# Editing a nanobody against a nucleotide kinase

The target is a nucleotide kinase, or possibly one domain of it. The site is a mostly helical surface that mixes aromatic and aliphatic side chains with charged ones, and the binder is a 125-residue nanobody.

Target sequence: MISNEYKDGNHASYYGGKDNPYECIKVIEAWGQQKNWNYQDGFYLGTVLKYINRCGLKDGNSKEQDLQKCINYLKMYIDELKGEN

Starting nanobody: QVQLVESGGGLVQAGGSLRLACIASGRKTHFFAMAWFRQAPGKEREFVAAINQVFDVLYYGESVKGRFTISRDNAKNTVYLQMNRLKPEDTAVYFCAADLFGGSGVGDPKNYVFWGQGTQVTVSS

The two are predicted to dock like this:
Amino acid sequence: MISNEYKDGNHASYYGGKDNPYECIKVIEAWGQQKNWNYQDGFYLGTVLKYINRCGLKDGNSKEQDLQKCINYLKMYIDELKGEN
Amino acid sequence: QVQLVESGGGLVQAGGSLRLACIASGRKTHFFAMAWFRQAPGKEREFVAAINQVFDVLYYGESVKGRFTISRDNAKNTVYLQMNRLKPEDTAVYFCAADLFGGSGVGDPKNYVFWGQGTQVTVSS
């Protein structure tokens, strides 16, 4: 059968790892639950927080590249919000 | 304004395979998580699989783990369910769901806002 280990990086050490109570995905989910994030908040803010959390720690991604990704997703979210009004 | 449309259902012999697709369309199709649920006649809706689209974390119900694979195509706003080694017990309407936000409840249908119309999968013995 196909392996259940389809996607690496889900619990990568630069996000804190599976057993860390402050693993990046856990923090994002806890903040979003407490703040009643909708699906847009979850995707855009979650993705920005992901890149902040790992900034410069993933092989092949410099600090500048990860920061540029944050800027790009913030701009995308701002543009999407402006299109609503 | 968001629409989820399932495809790929049908009739298949036990031991066979099917690939379901869920296409998200509309203005805002960037979801934190997307999932597949199924409902057999006379039963409650059952969690099948989910994908967190920020981290690509994959979740599977125990009855399908090792046989089904969830994946996504970033360019097409599409989530797939590859179903292998199908059993008659897999016969159900399969629903795509989106917009889980609420922590660890990927298996709870009440946590999903958008739903497709469903696609019938029938597995004959």
């Amino acid at each position: 059968m196909i392996s259940n280990e389809y996607k690496d990086g889900n619990h990568a050490s630069y996000y804190g790892g599976k057993d860390n109570p402050y693993e990046c995905i856990k923090v994002i989910e806890a903040w979003g639950q407490q703040k009643n994030w909708n699906y847009q908040d979850g995707f855009y803010l979650g993705t920005v927080l992901k890149y902040i959390n790992r900034c410069g720690l993933k092989d092949g991604n410099s600090k500048e590249q990860d920061l540029q990704k944050c800027i790009n997703y913030l701009k995308m979210y701002i543009d999407e919000l402006k299109g609503e009004n | 304004q968001v629409q989820l449309v399932e495809s790929g259902g049908g009739l298949v012999q036990a031991g066979g395979s099917l690939r379901l697709a869920c296409i998200a369309s509309g203005r805002k199709t960037h979801f934190f998580a997307m999932a597949w649920f199924r409902q057999a006649p006379g039963k409650e809706r059952e969690f099948v699989a989910a994908i967190n689209q920020v981290f690509d974390v994959l979740y599977y119900g125990e009855s399908v783990k090792g046989r089904f694979t969830i994946s996504r195509d970033n360019a097409k706003n599409t989530v797939y369910l590859q179903m292998n080694r199908l059993k008659p017990e897999d016969t159900a309407v399969y629903f795509c769901a989106a917009d889980l936000f609420g922590g660890s409840g990927v298996g709870d249908p009440k946590n999903y806002v958008f739903w497709g119309q469903g696609t019938q999968v029938t597995v004959s013995s």

Every structure here is a model, and every effect on binding is an estimate that has not been tested at the bench. Numbering runs sequentially along each chain, not by an antibody scheme.

Each round edits the nanobody that is best so far, which I call the reference. Edits come in groups, so one substitution can rarely take the credit or blame.

## CDR3 and CDR1

Round 1 makes G103->H and G107->T in CDR3. G103 only grazes target E29 and Q33, and G107 has no lasting contact. The variant's interaction is predicted to gain strength over the starting design, so it becomes the reference. H103 makes no stable contact and T107 just brushes target N4. Elsewhere, binder K28 gains a backbone hydrogen bond to target Y39, binder V57 reaches target H11, and binder F101 meets target I28. Replacing flexible glycines may steady the loop, which would make the benefit indirect.

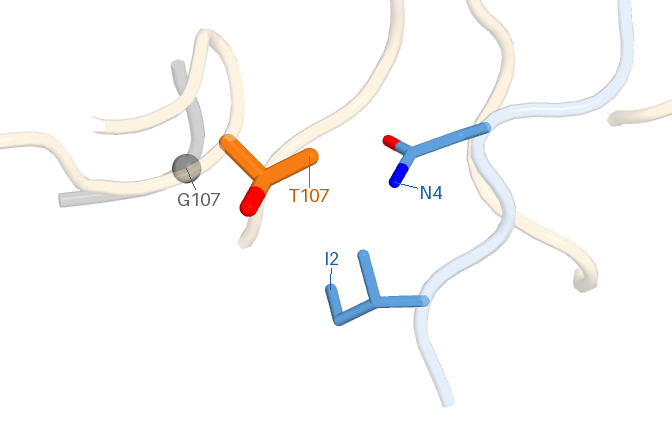
G107->T near target I2 and N4, with the old side chain in gray, the new one in orange and target residues in blue. These views use one predicted model apiece and draw its polar contacts as dashes; some don't hold up in repeat predictions, and the text doesn't count them.

Round 2 tries F31->L and V106->L. F31 rests against target Y39, while V106 has no regular partner. Following these edits, the nanobody is expected to bind much less tightly. The model finds no reliable pose, so there are no new contacts to read. Leucine may be a poor substitute for the ring beside that tyrosine, but either edit could be responsible.

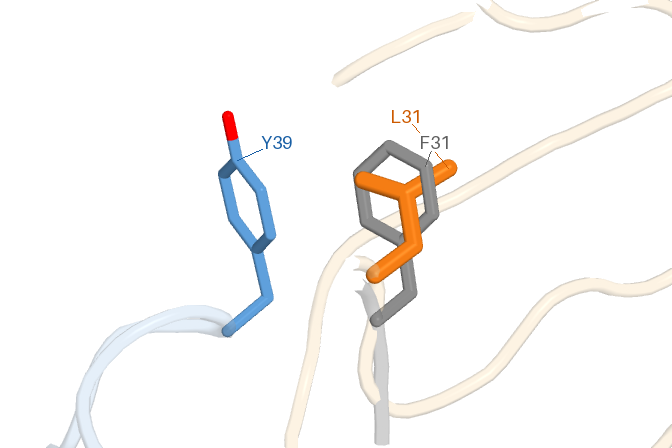
F31->L with target Y39.

Round 3 brings F32->D and G102->A. F32 lies against target I28, E29 and G42, and G102 skims target G32, Q33 and W37. Applied to the reference, the pair disfavors predicted binding. The nanobody docks differently: D32 hydrogen-bonds to target Y51 and Y73 and forms a salt bridge with K69, while A102 makes a backbone hydrogen bond to target Y73. A carboxylate probably fits badly in the original spot, between a greasy isoleucine and another acid.

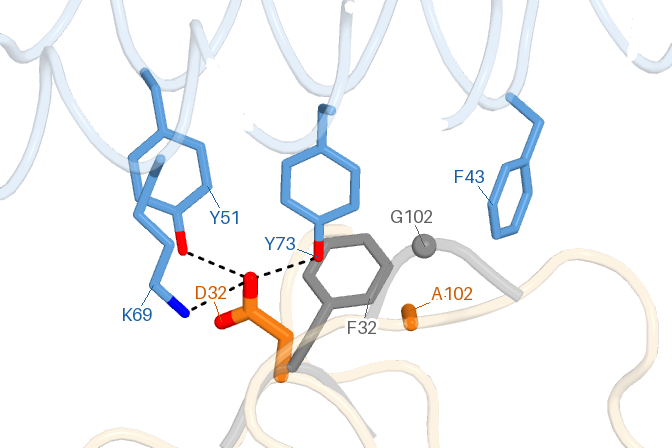
F32->D and G102->A with target F43, Y51, K69 and Y73, the old binder laid onto the new pose.

Round 4 combines H30->L and F31->V. H30 sits against target F43 and Y44, and F31 against target Y39. The computed consequence is greatly weakened binding, with no dependable pose. Both edits swap a flat ring for a branched aliphatic group, which may match this aromatic patch poorly.

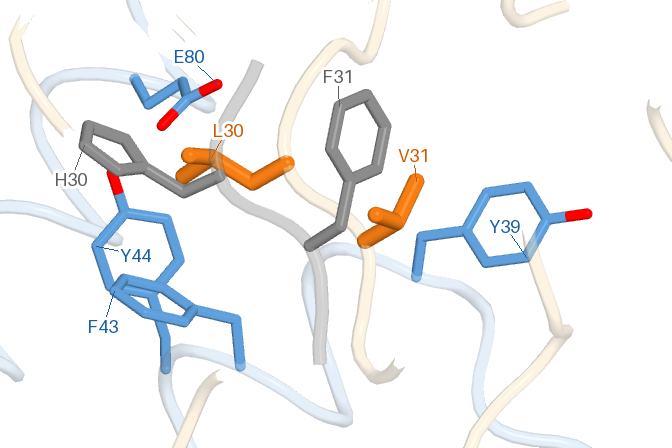
H30->L and F31->V with target Y39, F43, Y44 and E80.

Round 5 pairs F101->Y with T107->G. F101 contacts target I28, E29, G32, W37 and G42, whereas T107 only brushes target N4. In the model, these edits hurt binding badly. Y101 keeps just G32 and W37, G107 grazes target I2, and the contacts that binder K28 and V57 gained in round 1 disappear. The added hydroxyl may unseat the ring, or the restored glycine may loosen the loop.

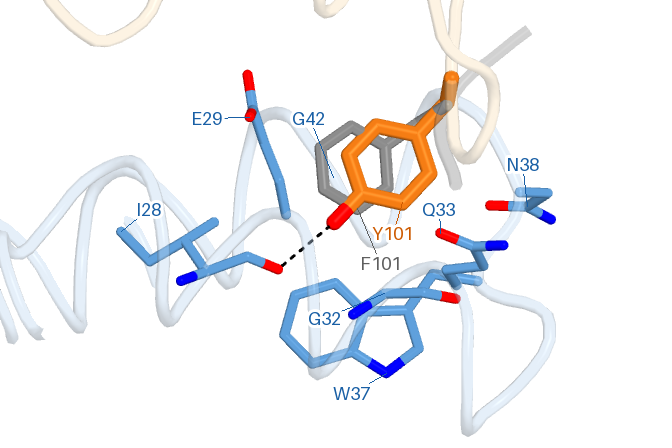
F101->Y with target I28, E29, G32, W37 and G42.

Round 6 makes H30->L and D56->Q. H30 leans on target F43 and Y44, while D56, in CDR2, lightly touches target D8, G9 and N10. This variant is predicted to lose a great deal of strength against the reference, and no convincing pose emerges. H30->L is shared with round 4, which casts suspicion on it, although it is never tested alone.

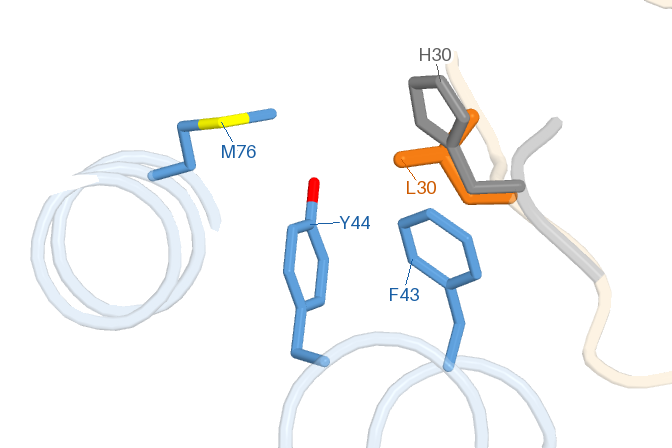
H30->L with target F43, Y44 and M76.

Round 7 tries F31->Q and D99->T. F31 rests on target Y39, which D99 only grazes. After these edits, the nanobody is expected to bind about as tightly as the reference, which stays in place. In a shifted pose, Q31 lies against target Y39 and F43 and hydrogen-bonds to Y44 and E80, while T99 makes no stable contact. Binder K28 loses several contacts, perhaps offsetting the gains. Position 31 therefore need not be aromatic: an amide seems able to compensate with polar bonds that leucine and valine cannot make.

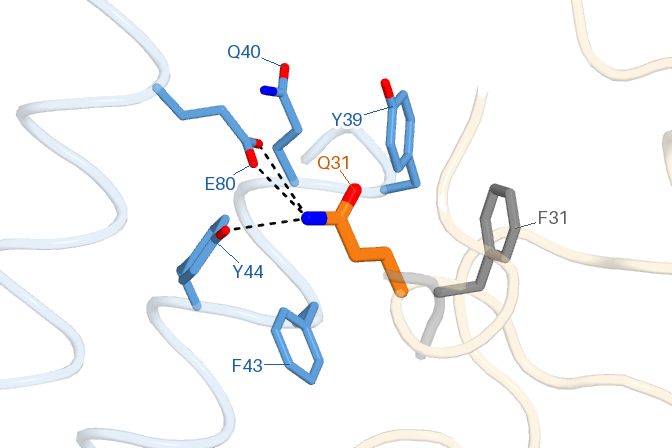
F31->Q with target Y39, Q40, F43, Y44 and E80.

## The surface shared by all three loops

Round 8 makes F32->Y, F55->H, F101->I and T107->I. F32 touches target I28, E29 and G42, and F55 nestles among target Y15, C24, I25, I28 and K50. F101 spans target I28, E29, G32, W37 and G42, and T107 brushes target N4. Together, the edits are computed to disfavor binding. Y32 adds a hydrogen bond to target E29 and I107 reaches target I2 and E5, but H55 loses target I28 and I101 barely reaches target W37. Shrinking the two buried rings plausibly costs more than the new contacts return.

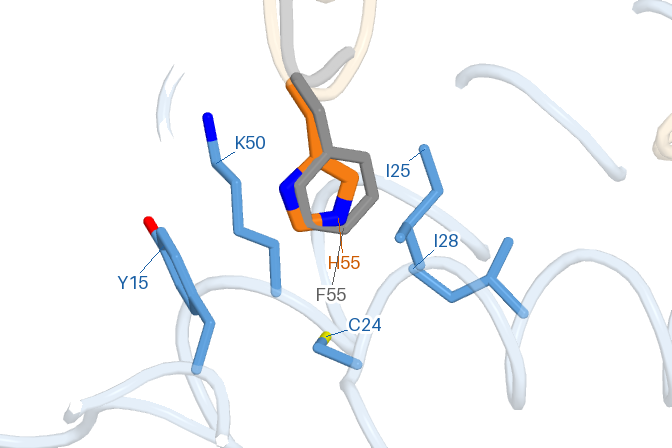
F55->H with target Y15, C24, I25, I28 and K50.

Round 9 combines R27->S, V54->I, F101->Y and G102->K. R27 grazes target G83. V54 sits against target F43, T47 and K50, with a backbone hydrogen bond to K50. F101 covers its patch from target I28 to G42, and G102 skims target G32, Q33 and W37. The predicted consequence is weakened binding. I54 keeps the hydrogen bond and trades target T47 for G46, while S27 and K102 make only glancing contacts. Y101 touches target G32, Q33 and W37 but loses I28, E29 and G42, which may be the main cost.

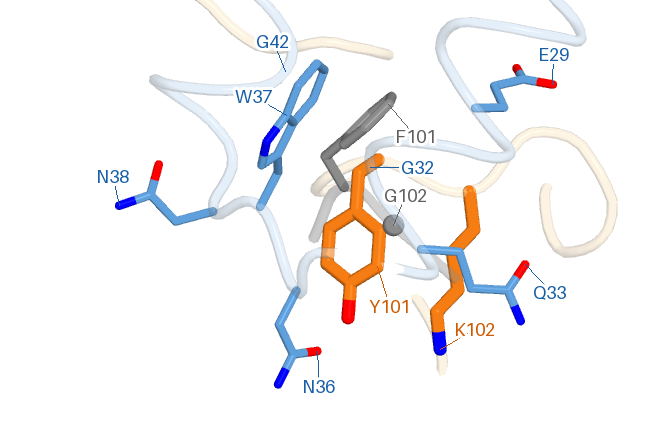
F101->Y and G102->K with target E29, G32, Q33, W37 and G42.

Round 10 brings F32->Y, Q53->F, L58->T and T107->P. F32 lies on target I28, E29 and G42, and Q53 has no lasting contact. L58 meets target D8, and T107 brushes target N4. The model indicates that this set helps binding, and all four edits carry forward into the new reference. The pose shifts, with Y32 hydrogen-bonding to target E29 and F53 settling against target F43. T58 only grazes target N4, and P107 has no stable partner. Binder V54 and V57 pick up target G46 and N10, respectively. The likely gains are a hydroxyl matched to an acid and a new aromatic contact, though neither is isolated.

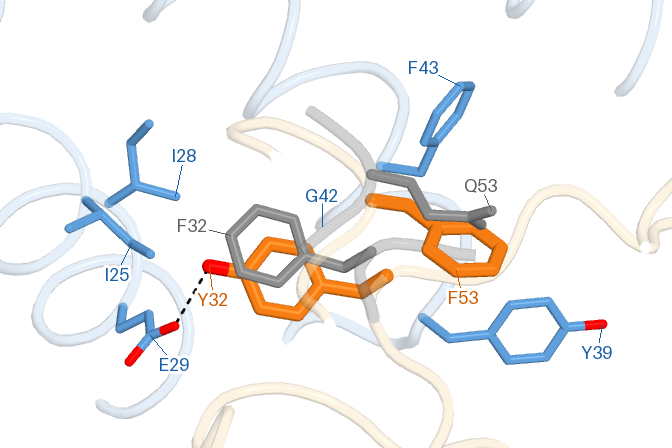
F32->Y and Q53->F with target I28, E29, G42 and F43.

Round 11 makes K28->R, H30->I, N52->Y and V54->E. K28 has a backbone hydrogen bond to target Y39, touches Q40 and forms a salt bridge with E84. H30 contacts target F43 and Y44, and N52 target I25. V54 fits against target F43, G46, T47 and K50. The modeled interaction loses much of its strength against the reference, and no trustworthy pose is found. Burying a charge at 54 is one suspect, as are crowding at 52 and losing the ring at 30.

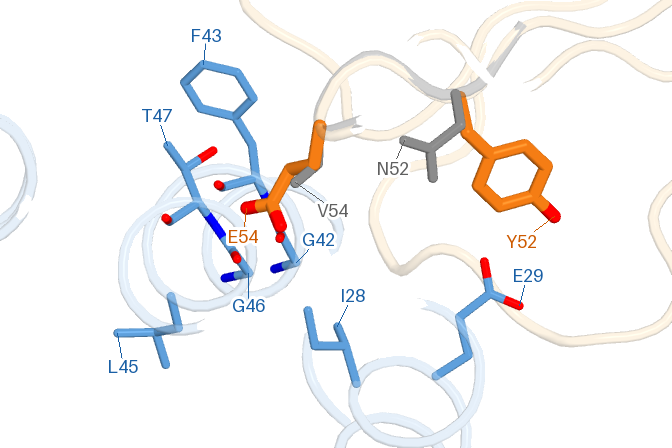
V54->E and N52->Y with target I28, E29, F43, G46 and T47, the variant laid onto the earlier design's pose.

Round 12 tries R27->S, F53->D, F55->V and F101->Y. R27 grazes target G83, F53 rests on target F43, and F55 fills the pocket around target Y15, C24, I25, I28 and K50. F101 now lies against target G32, W37, N38 and G42. With these edits, the nanobody is expected to bind far less tightly. In a shifted pose, S27 has no stable contact, D53 hardly touches target F43, and V55 keeps only target I25 and K50. Y101 retains its neighbors and even hydrogen-bonds to the backbone of target I28 and E29, so the lost CDR2 rings look the likelier cause.

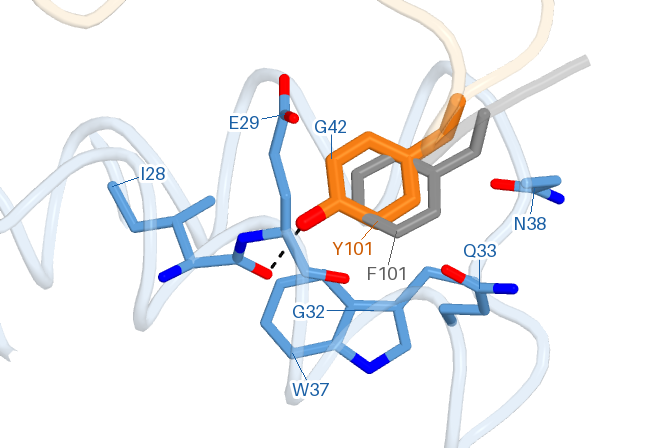
F101->Y with target I28, E29, G32, W37, N38 and G42.

Round 13 pairs F101->Y with H103->L. F101 contacts target G32, W37, N38 and G42, while H103 now skims target E29 and Q33. Applied to the reference, the edits disfavor binding in the prediction. L103 settles against target E29, but Y101 holds no lasting contact, and binder E62 comes close to the like-charged target E5. Tyrosine seems to seat inconsistently at 101, depending on the edits around it.

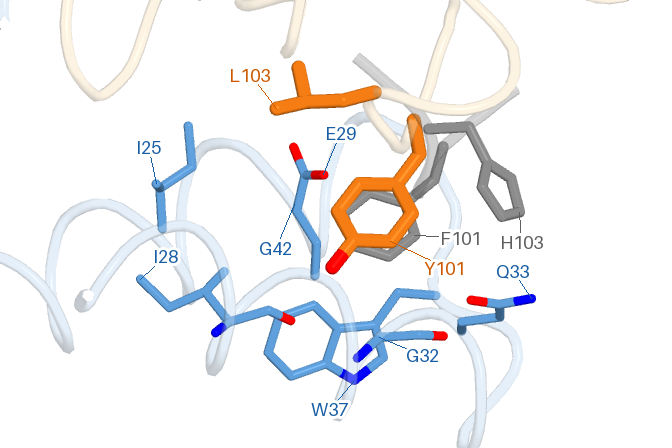
F101->Y and H103->L with target E29, G32, Q33, W37 and G42.

## CDR2 and its neighbors

Round 14 makes F31->Y and Y59->W. F31 rests on target Y39, and Y59 lightly touches target I25. The expected consequence is weaker binding. Y31 keeps its partner, and W59 spreads over target Y6, K7 and I25. However, binder K28 loses its hydrogen bond to target Y39 and its packing against E84. Extra bulk may tilt the nanobody, adding contact at one edge while pulling the other away.

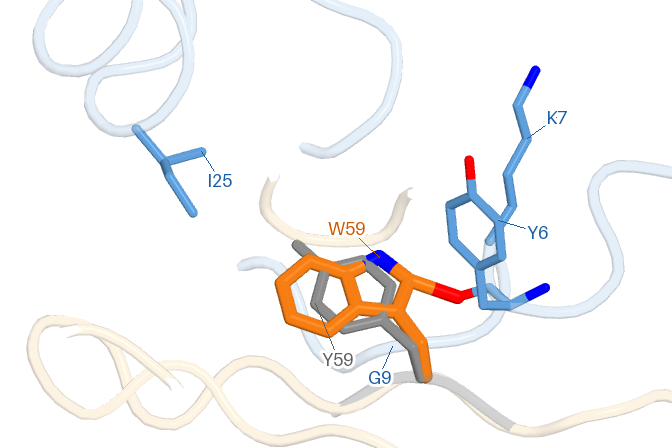
Y59->W with target Y6, K7, G9 and I25, the old binder laid onto the new pose.

Round 15 tries F55->S and F114->I. F55 occupies the pocket of target Y15, C24, I25, I28 and K50, and F114 lies against target Y39. These edits are computed to hurt binding severely. I114 still reaches Y39, but S55 touches only I25. The emptied pocket is the probable cause, consistent with the contacts that histidine and valine also lose there.

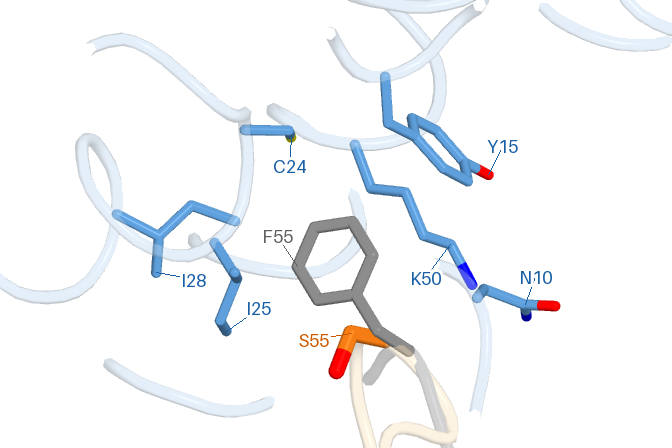
F55->S with target Y15, C24, I25, I28 and K50.

Round 16 edits CDR3 with L100->F, F101->L, S104->W and F114->N. L100 shares a backbone-to-backbone hydrogen bond with target Y39, which F114 also touches. F101 covers target G32, W37, N38 and G42, and S104 hydrogen-bonds to target E29. The variant's interaction is predicted to lose strength against the reference. F100 and N114 make no stable contact, L101 merely grazes target N38, and W104 lies on target E29 without the hydrogen bond. Binder K28 also loses its salt bridge. The loop appears to need specific bonds and shapes that extra bulk cannot replace.

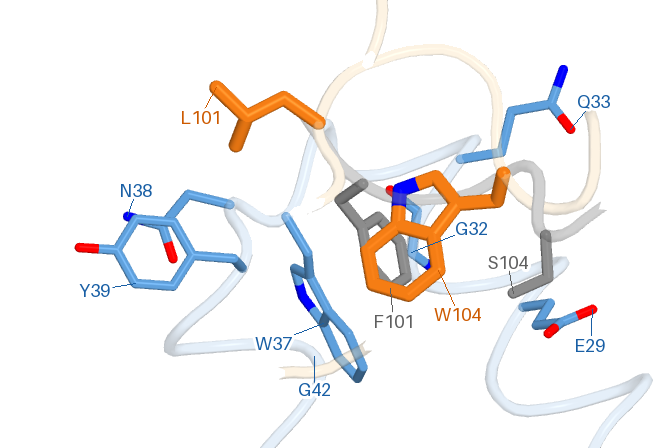
F101->L and S104->W with target E29, G32, W37, N38 and G42.

Round 17 combines V57->P, T58->L, H103->G and P107->S. V57 sits against target N10, H11 and I25. T58 brushes target N4, H103 skims target E29 and Q33, and P107 has no regular partner. Following these edits, the nanobody is expected to bind much more weakly. P57 barely reaches target N10 and I25, and binder N52 loses target I25. The other three positions still make little or no contact. Proline may distort CDR2 while CDR3 becomes floppier, but the contacts alone do not explain so large a drop.

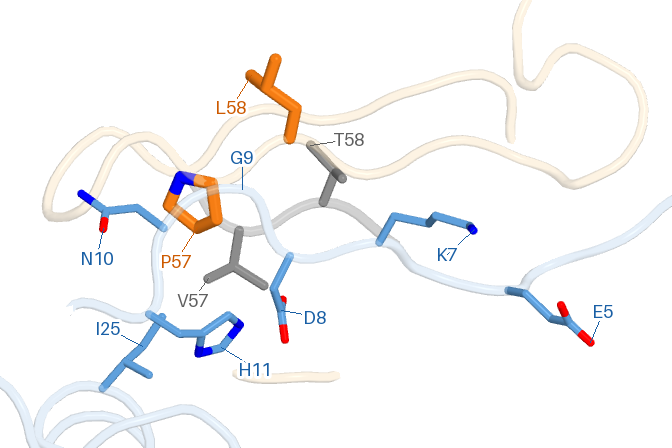
V57->P and T58->L with target K7, N10, H11 and I25.

Round 18 makes V54->A and S104->H. V54 fits against target F43, G46, T47 and K50, with its backbone hydrogen bond to K50, and S104 bonds to target E29. The pair strongly disfavors modeled binding. The pose shifts, A54 keeps only the backbone bond, and H104 just grazes target E29 and Q33. Alanine is probably too short to reach the helix surface, and the lost serine bond may add to the cost.

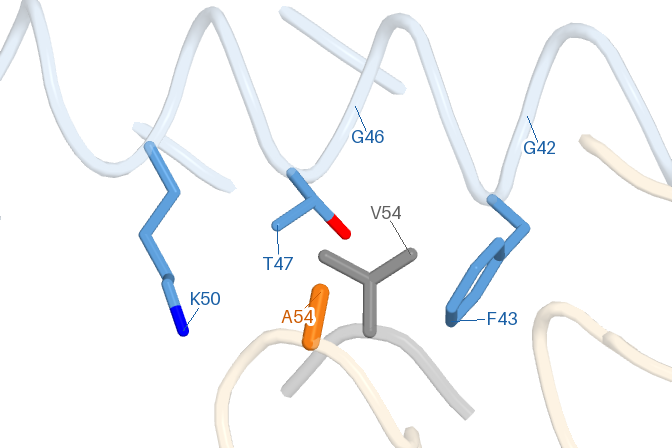
V54->A with target G42, F43, G46, T47 and K50.

Round 19 tries R27->V and V54->D. R27 only grazes target G83, while V54 contacts target F43, G46, T47 and K50. The predicted consequence is sharply weakened binding, without a reliable pose. As with glutamate in round 11, the cost of burying an acid probably outweighs any attraction to the nearby lysine.

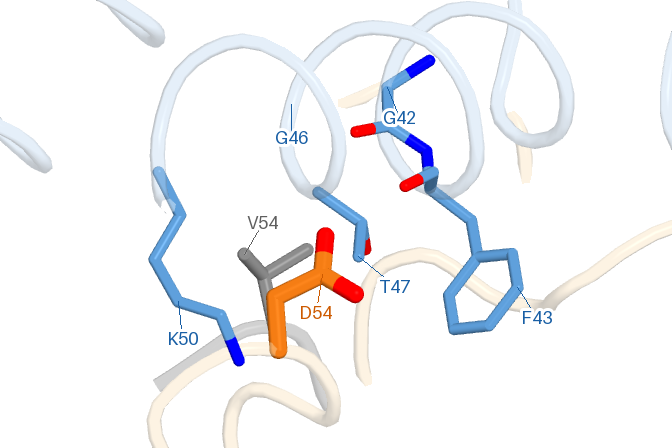
V54->D with target G42, F43, G46, T47 and K50, the variant laid onto the earlier design's pose.

## What this target wants

The best design overall comes from round 10. Relative to the start, it carries F32->Y, Q53->F, L58->T, G103->H and G107->P, the last by way of threonine. It is predicted to bind far better than the starting nanobody, though its modeled interface is only moderately certain.

Final nanobody: QVQLVESGGGLVQAGGSLRLACIASGRKTHFYAMAWFRQAPGKEREFVAAINFVFDVTYYGESVKGRFTISRDNAKNTVYLQMNRLKPEDTAVYFCAADLFGHSGVPDPKNYVFWGQGTQVTVSS

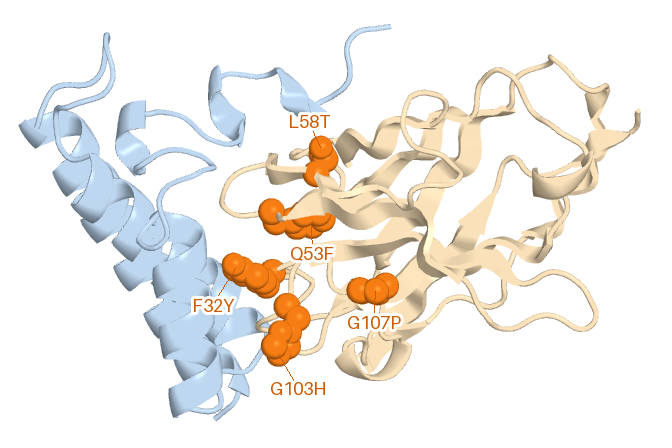
The whole final complex, with the target in pale blue, the binder in pale orange and side chains that differ from the start as orange spheres.

The predictions favor a hydrophobic CDR2. Binder F55 fills the pocket around target Y15, C24, I25 and I28, and a compact branched residue at 54 fits the helix carrying target F43 and K50. Binder F53 adds a ring against target F43, while V57 covers target N10, H11 and I25.

In CDR1, they favor K28 paired with target E84, H30 against target F43 and Y44, and Y32 bonding to target E29. Position 31 takes phenylalanine, or possibly glutamine, beside target Y39. In CDR3, they favor phenylalanine at 101 against target G32 and W37, a small hydrogen-bonding serine at 104, and the backbone bond from L100 to target Y39. The preferred designs also replace the glycines at 103 and 107, perhaps steadying the loop.

Because the edits are grouped, the warnings are inferences too. The predictions argue against acids at binder positions 32, 53 and 54, smaller side chains at 54 and 55, aliphatic replacements at 30 and 31, and tyrosine or aliphatic residues at 101. They favor keeping these central contacts intact over adding new ones at the rim.